# A minibinder on the helical face of an HD domain-containing protein

The surface covered by the binder was a largely helical face of an HD domain-containing protein, with nonpolar side chains among polar and charged ones. The 69-residue binder met it mainly through its first two helices. All structures and effects on binding were computed, and are presumably sensible estimates rather than measurements.

Target sequence: MNSEFSNFWEAYSLEEFNPIWGRQFFNRYGKMMQWVEKHNVDRPYHSTHHLIGVGVLTSYLLSNLEPSNYGLSEKDFESAVIAGLVHDFCHLGEKDDWKNIEHALQQLEQLGFWCEFPTANKAMITLLVGFTHYNFDDPFPQYPGGTGMRYLFGIIRDADQLYAMSYLDEDIFNGLYQEIGIRFGQTREEFTERNIDYISNLKFYTALGAAHAKKYRVAAQGKCHYFGLTAQGNNNESN

Starting binder: MDENLTDEEKVIRFVFRIFLPFLKDLIKKIKNGEDIEQNTDDLKKVLKLIFDNFPPEYFKELFDFLKKQ

The predicted pose of the binder on its target:
């Protein structure tokens, strides 16, 4: 097996993912993932792993759909995957998520990400990135009207919400605590309880997102309980 | 974004924040004779993206912008 694919697969595969599909994803987006890995500035939760993981989940949720059934093209589906891959690029950690999105777009422009993109594709990806805007006071916004493009909006937001459930590990849990729990003045115990409640009540725009969540929700709740308790056991002073 | 804005006003500002630069750039290129066929096609695609994804009440500000072009 190709060692670069091996590293990708180790980091981003889930149990139900087909390795042939995974290879196709890697072949199509591998250079773009390398570009993101090279240029992104990591935060504890809003990391390169988050960006690529959301792109992978977006592609997975779309993998068995025909774009023409939604009035869309293959390029439109590709635009959604690309939007997932870059949606939180160089995230600032600002409370106002529009500042994070605007910074992502500014950095993509300044670093030459768009150099091979037609203007229409850039505009579409930019719109989809904008739809990932997160508001803690209204985390499940509804927009009037419906088109195939609105379905892609739902898919990307579902993928973004699934990331911390499907890929949940101790590093992701701790990253969420550092960026979210501490921001709201929560103790680790308070954060753990609230994150479990969040996972328990998480809503999805698409049936595909909801179906994926059924596989991981209970396991994610259990992981949160475990990671919430084990953080106090780090006594080694290793940093 | 201004915290005094309603959710609808925030969406309208988002729409124009995203699309107005693309529209201005494409119109400028067309007026300057740069790749007219390609840029006209791109302009049509960007306008279609706006029309397909936003309710008509958002179009007034866009329509006013287009009338000035």
């Amino acid at each position: 097996m190709n060692s670069e694919f091996s590293n990708f697969w180790e980091a981003y595969s889930l149990e139900e993912f087909n390795p042939i599909w995974g290879r196709q994803f890697f072949n199509r987006y591998g250079k773009m993932m390398q570009w993101v890995e090279k240029h992104n500035v990591d935060r504890p939760y809003h990391s390169t792993h988050h960006l690529i993981g959301v792109g992978v989940l977006t592609s997975y949720l779309l993998s068995n759909l025909e774009p023409s059934n939604y009035g869309l093209s293959e390029k439109d589906f590709e635009s959604a995957v690309i939007a997932g891959l870059v949606h939180d690029f160089c995230h600032l950690g600002e409370k106002d998520d529009w500042k994070n999105i605007e910074h992502a777009l500014q950095q993509l422009e300044q670093l030459g990400f768009w150099c091979e993109f037609p203007t229409a594709n850039k505009a579409m990806i930019t719109l989809l990135v904008g739809f990932t805007h997160y508001n803690f006071d209204d985390p499940f916004p509804q927009y009037p009207g419906g088109t195939g493009m609105r379905y892609l909006f739902g898919i990307i937001r579902d993928a973004d919400q699934l990331y911390a459930m499907s890929y949940l590990d101790e590093d992701i849990f701790n990253g969420l605590y550092q960026e979210i729990g501490i921001r709201f003045g929560q103790t680790r115990e308070e954060f753990t309880e609230r994150n479990i409640d969040y996972i328990s009540n998480l809503k999805f725009y698409t049936a595909l997102g909801a179906a994926h969540a059924k596989k991981y929700r209970v396991a994610a709740q259990g992981k949160c309980h475990y990671f919430g308790l084990t953080a106090q056991g780090n006594n080694n002073e290793s940093n | 974004m201004d915290e005094n804005l309603t959710d609808e006003e925030k969406v309208i500002r988002f729409v124009f924040r995203i699309f107005l630069p693309f529209l201005k750039d494409l119109i400028k290129k067309i007026k300057n004779g740069e790749d007219i066929e390609q840029n006209t096609d791109d302009l049509k695609k960007v306008l279609k993206l706006i029309f397909d994804n936003f309710p008509p009440e958002y179009f007034k500000e866009l329509f006013d912008f287009l009338k000035k072009q």

Each step made replacements in the reference, the best design up to that point. Residues numbered up to 69 belong to the binder, and all higher numbers to the target.

## 1. Asp42→Asn

Asp42, in the binder's second helix, rested against target Thr119. The amide variant was inferior by the score and could not be placed confidently on the target. The two side chains are similar in size, so charge or hydrogen bonding may have mattered.

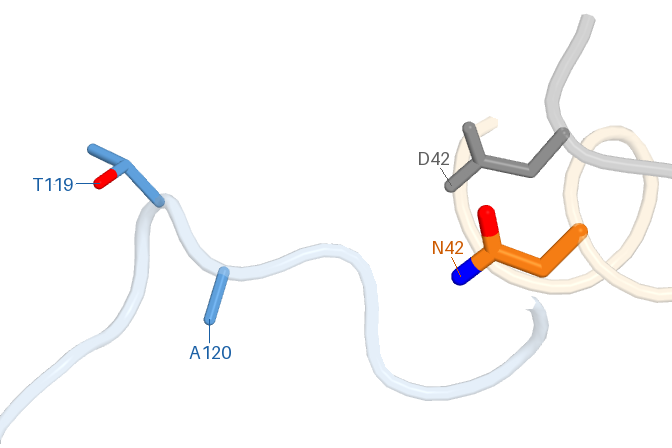
Asp42→Asn beside target Thr119 and Ala120, with the old side chain gray, the new one orange and target residues blue. Here and below, any dashes link polar atoms that lie close in one sampled model; only those that persist from model to model count as bonds in the text.

## 2. Asn53→Phe

Asn53, in the same helix, touched only target Met149. Phenylalanine gave a far better predicted binder, which became the reference. The ring met Phe131, Pro139, Phe140, Met149 and Phe153, residue 53 hydrogen-bonded to Arg150 through a backbone group, and the binder shifted. Covering this hydrophobic cluster probably supplied the gain.

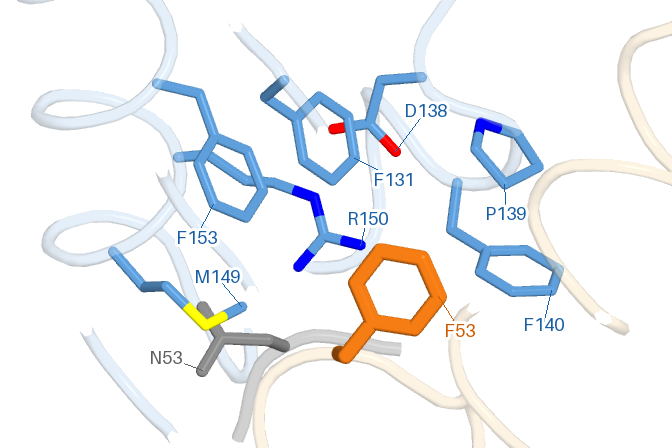
Asn53→Phe among target Phe131, Pro139, Phe140, Met149, Arg150 and Phe153.

## 3. Val46→Tyr and Phe53→Met

In the second helix, Val46 lay against target Ala120, while Phe53 occupied the aromatic cluster. Together the replacements were predicted to destabilize the complex greatly, and no reliable pose emerged. Tyrosine may have crowded the helix, or methionine may have been a poor substitute for the ring.

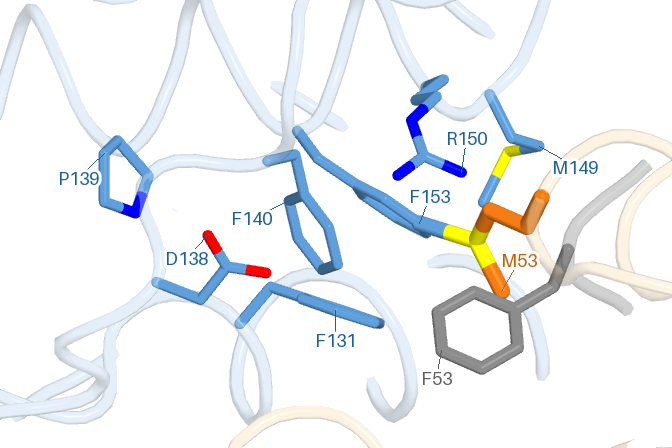
Phe53→Met near target Phe131, Phe140, Met149 and Phe153.

## 4. Leu49→Val

Leu49 reached from the second helix to target Ala123 and Met124. By the score, valine was far inferior. It merely grazed Met124, Leu127 and Met149, and the hydrogen bond from binder Asp42 to the Thr119 backbone disappeared. The shorter side chain apparently could not fill the space.

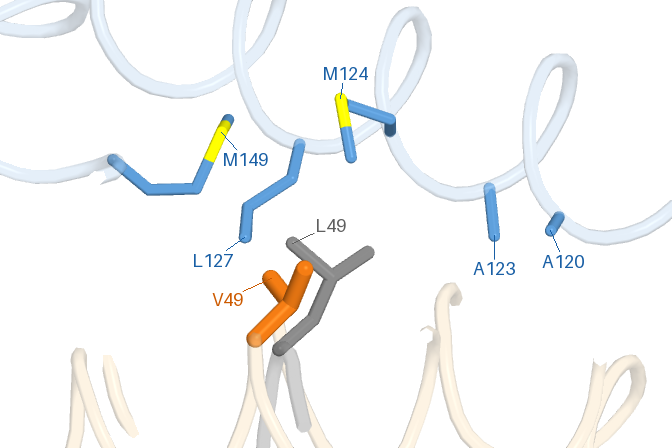
Leu49→Val near target Ala123, Met124, Leu127 and Met149.

## 5. Pro55→Lys

Pro55, in the loop after the second helix, leaned on target Phe140 and Tyr143. The result was a much poorer predicted binder. Lysine found no lasting partner, and the first helix lost contacts with Pro139 and Phe140. Proline's rigid, nonpolar ring probably suited these aromatics better than a flexible, charged chain.

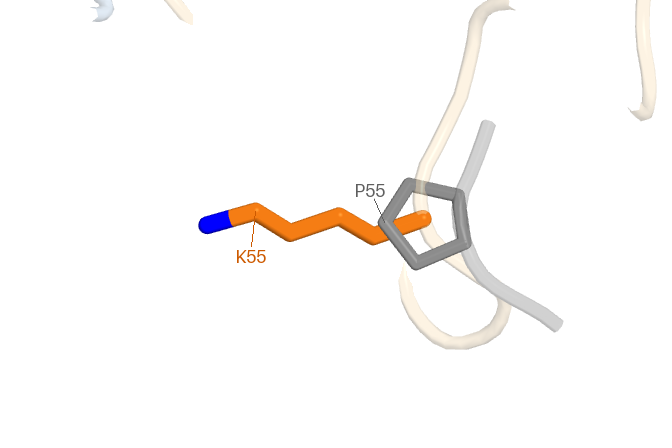
Pro55→Lys, with the old binder laid onto the new pose and no target residue close enough to draw.

## 6. Glu8→Val and Asp42→Tyr

Glu8, in the first helix, touched target Pro139, while Asp42 hydrogen-bonded to the Thr119 backbone and contacted Ala120. This pair proved far inferior by the score, with no dependable placement. Losing the aspartate was a plausible cause, given step 1, although neither replacement was tested alone.

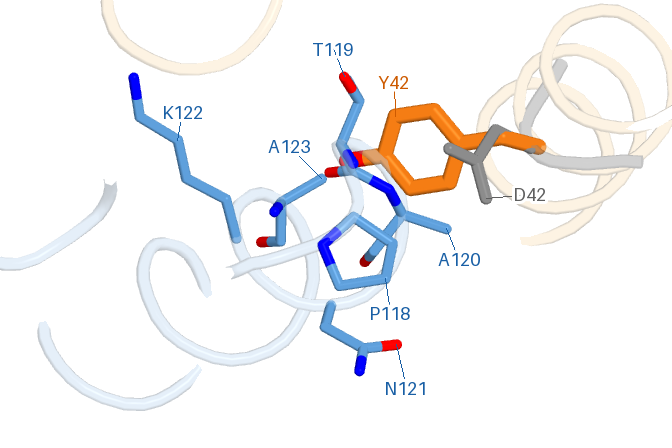
Asp42→Tyr near target Pro118, Thr119 and Ala120, with the variant laid onto the earlier pose.

## 7. Lys45→Phe and Phe53→Asn

Lys45, in the second helix, rested on target Ala120, and Phe53 sat in the aromatic cluster. A large destabilization of the complex was predicted. Phe45 still met only Ala120, whereas Asn53 reached just Leu127 and Met149, and the binder moved. Undoing step 2 probably hurt, but the share of Phe45 remained unknown.

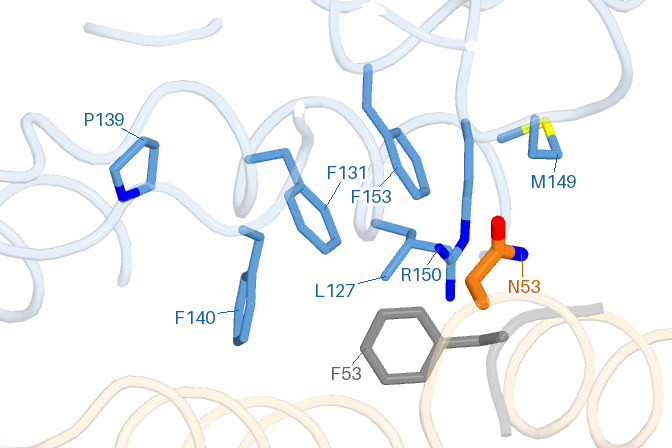
Phe53→Asn near target Leu127, Phe131, Met149 and Phe153.

## 8. Phe22→Leu

Phe22, in the first helix, contacted target Thr119, Lys122 and Ala123. Leucine was superior by the score and entered the reference. It kept all three partners, while binder Asp42 gained contacts with Pro118 and Thr119. The smaller side chain may have let this end of the binder settle more closely.

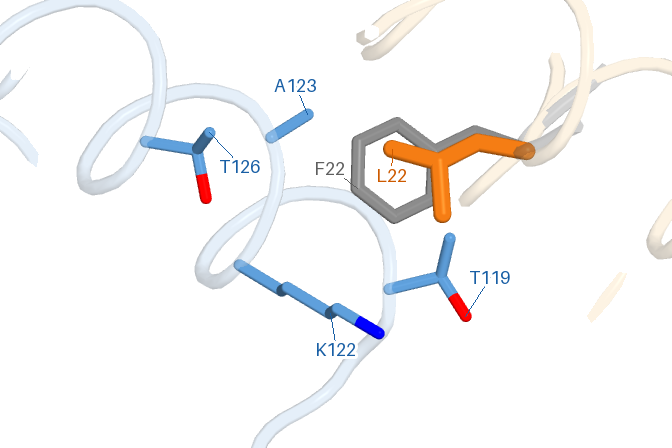
Phe22→Leu against target Thr119, Lys122, Ala123 and Thr126.

## 9. Arg17→Gln

Arg17, also in the first helix, formed a salt bridge with target Glu102. The variant was essentially level by the score, so arginine stayed. Glutamine made no persistent target contact. The bridge evidently added little, perhaps because water competes well for charged groups.

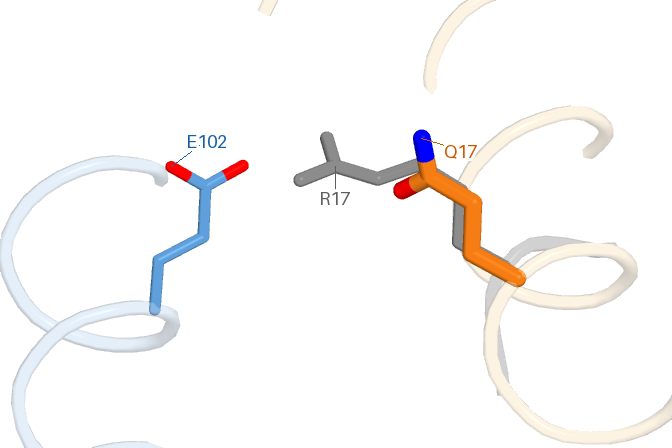
Arg17→Gln beside target Glu102.

## 10. Phe54→Leu and Asp64→Glu

The binder's loop residue Phe54 touched target Phe140 and made a backbone hydrogen bond with Tyr143; Asp64, in the third helix, had no regular target partner. The pair made a far poorer predicted binder. Leu54 kept the hydrogen bond but lost Phe140, and Glu64 still found no partner. Lost aromatic packing was the likelier cause, though it was not isolated.

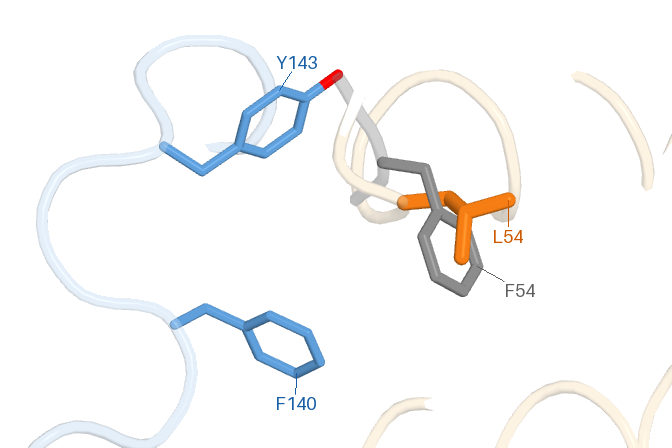
Phe54→Leu beside target Phe140 and Tyr143.

## 11. Leu49→Phe

Leu49 still sat on target Ala123 and Met124. Phenylalanine was predicted to destabilize the complex, even though it retained both contacts and added Ala120. Taken with step 4, this suggested a site shaped for leucine, with valine too short and the ring too bulky.

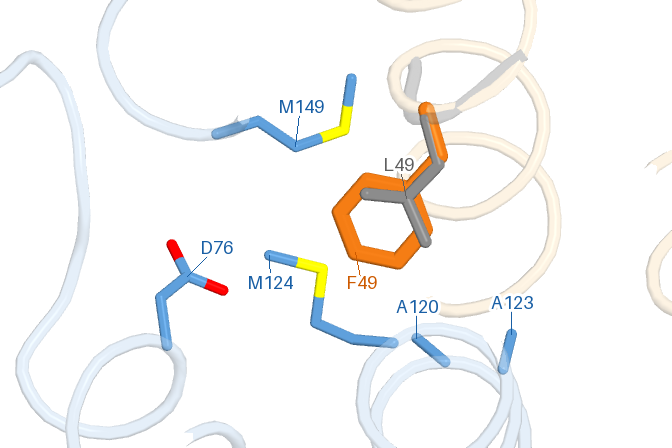
Leu49→Phe near target Ala120, Ala123, Met124 and Met149.

## 12. Asp42→Ala

Asp42 now touched target Pro118, Thr119 and Ala120 and hydrogen-bonded to the Thr119 backbone. Alanine was far inferior by the score and left the pose uncertain. Like asparagine and tyrosine, it lacks a carboxylate, a strong acceptor well suited to the exposed backbone NH groups at the start of a target helix. That may explain all three results.

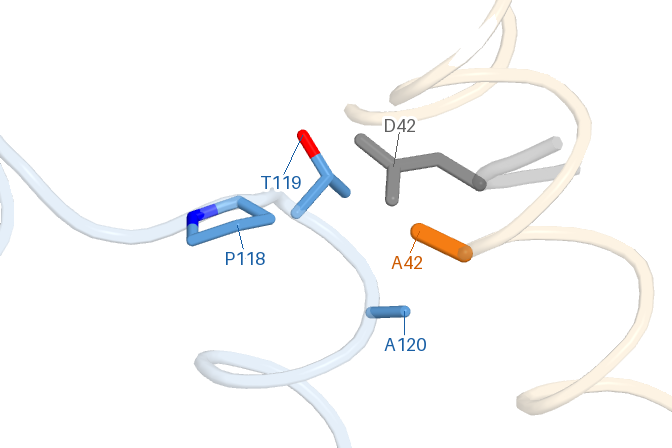
Asp42→Ala near target Pro118, Thr119 and Ala120, with the variant laid onto the earlier pose.

## 13. Glu8→Gly and Phe19→Tyr

In the first helix, Glu8 contacted target Pro139, and Phe19 contacted Ala123. The two replacements were predicted to stabilize the complex, and both were carried forward. Tyr19 kept its packing and added a hydrogen bond to the Ala123 backbone, while Gly8 only brushed His133. The binder shifted, moving its Val11 from Phe136 and Pro139 to Gly130 and His133, and bringing Ile12 onto Phe131. The new hydroxyl, the room left by glycine, or both could have helped.

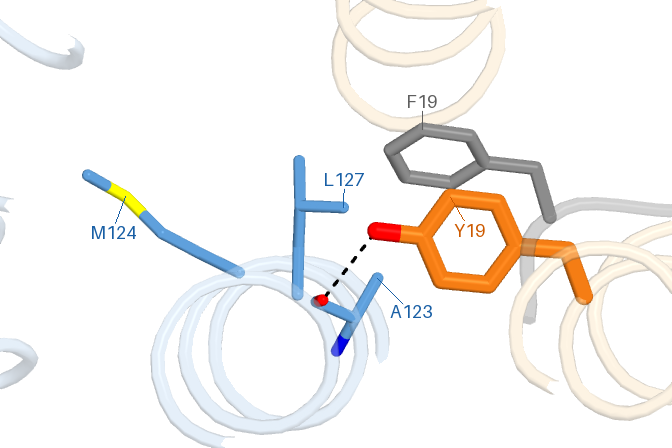
Phe19→Tyr beside target Ala123, Met124 and Leu127.

## 14. Asp52→Val

Asp52, late in the second helix, made only glancing contact with target Pro144. With valine, the design was a much poorer predicted binder. Val52 reached Met149, but the pose changed and binder Val11 lost Trp98, Gly130 and His133. New contacts from Phe14 and a restored Arg17 salt bridge apparently did not compensate.

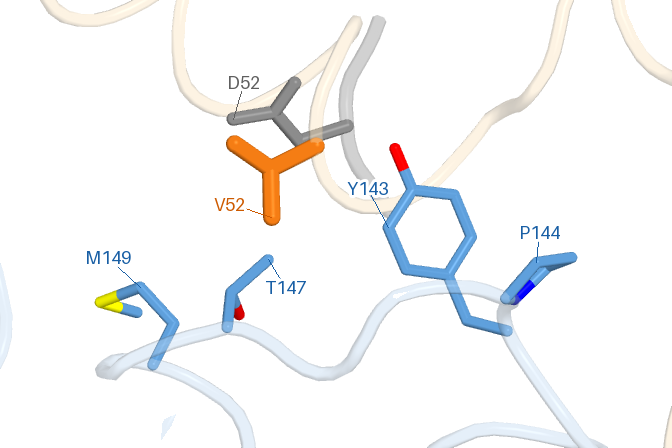
Asp52→Val near target Tyr143, Pro144, Thr147 and Met149.

## 15. Leu26→Tyr and Leu49→Val

Leu26, in the first helix, touched target Thr119, and Leu49 lay on Ala123 and Met124. The combination was far inferior by the score and yielded no trustworthy pose. Valine alone had already fared badly in step 4, so the effect of tyrosine could not be judged.

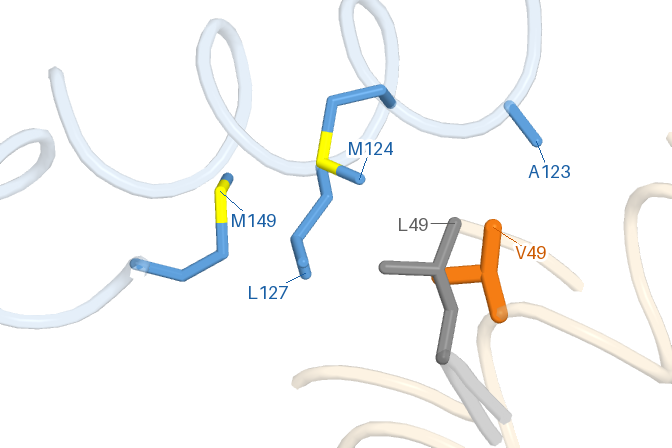
Leu49→Val near target Ala123, Met124, Leu127 and Met149.

## What the predictions favored

The best design came from step 13 and carried Glu8→Gly, Phe19→Tyr, Phe22→Leu and Asn53→Phe. It was a far better predicted binder than the start, with a confidently modelled interface.

Final binder: MDENLTDGEKVIRFVFRIYLPLLKDLIKKIKNGEDIEQNTDDLKKVLKLIFDFFPPEYFKELFDFLKKQ

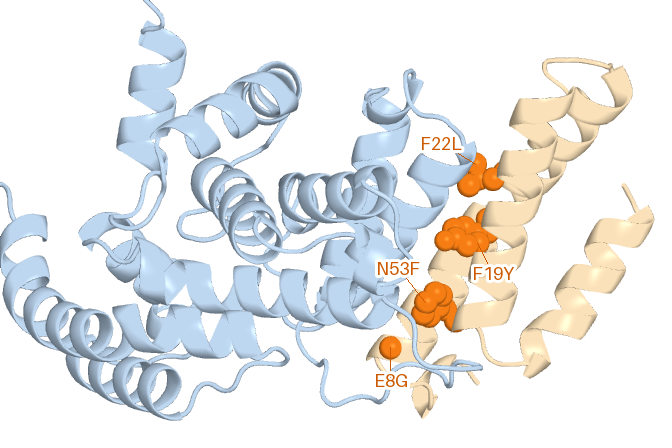
The final complex, with the target pale blue, the binder pale orange and the side chains that differ from the start as orange spheres.

The predictions favored a hydrophobic interface with a few well-placed polar groups. Binder position 53 wanted an aromatic ring, which finally lay against target Leu127, Met149, Arg150 and Phe153. Leucine suited position 49, over Ala123 and Met124, and position 22, beside Thr119, Lys122 and Ala123. Aspartate was preferred at 42, bonded to the Thr119 backbone, and Tyr19, bonded to the Ala123 backbone, was favored together with Gly8. Val11, Ile12, Phe14, Val15 and Ile18 supplied further nonpolar contacts but were never varied.

The changes to avoid were removing the carboxylate at 42, shrinking or enlarging Leu49, and introducing valine at 52 or lysine at 55. Less certainly, the rings at 53 and 54 were best kept. The salt bridge to target Glu102 appeared dispensable, and an added contact did not by itself make a better predicted binder.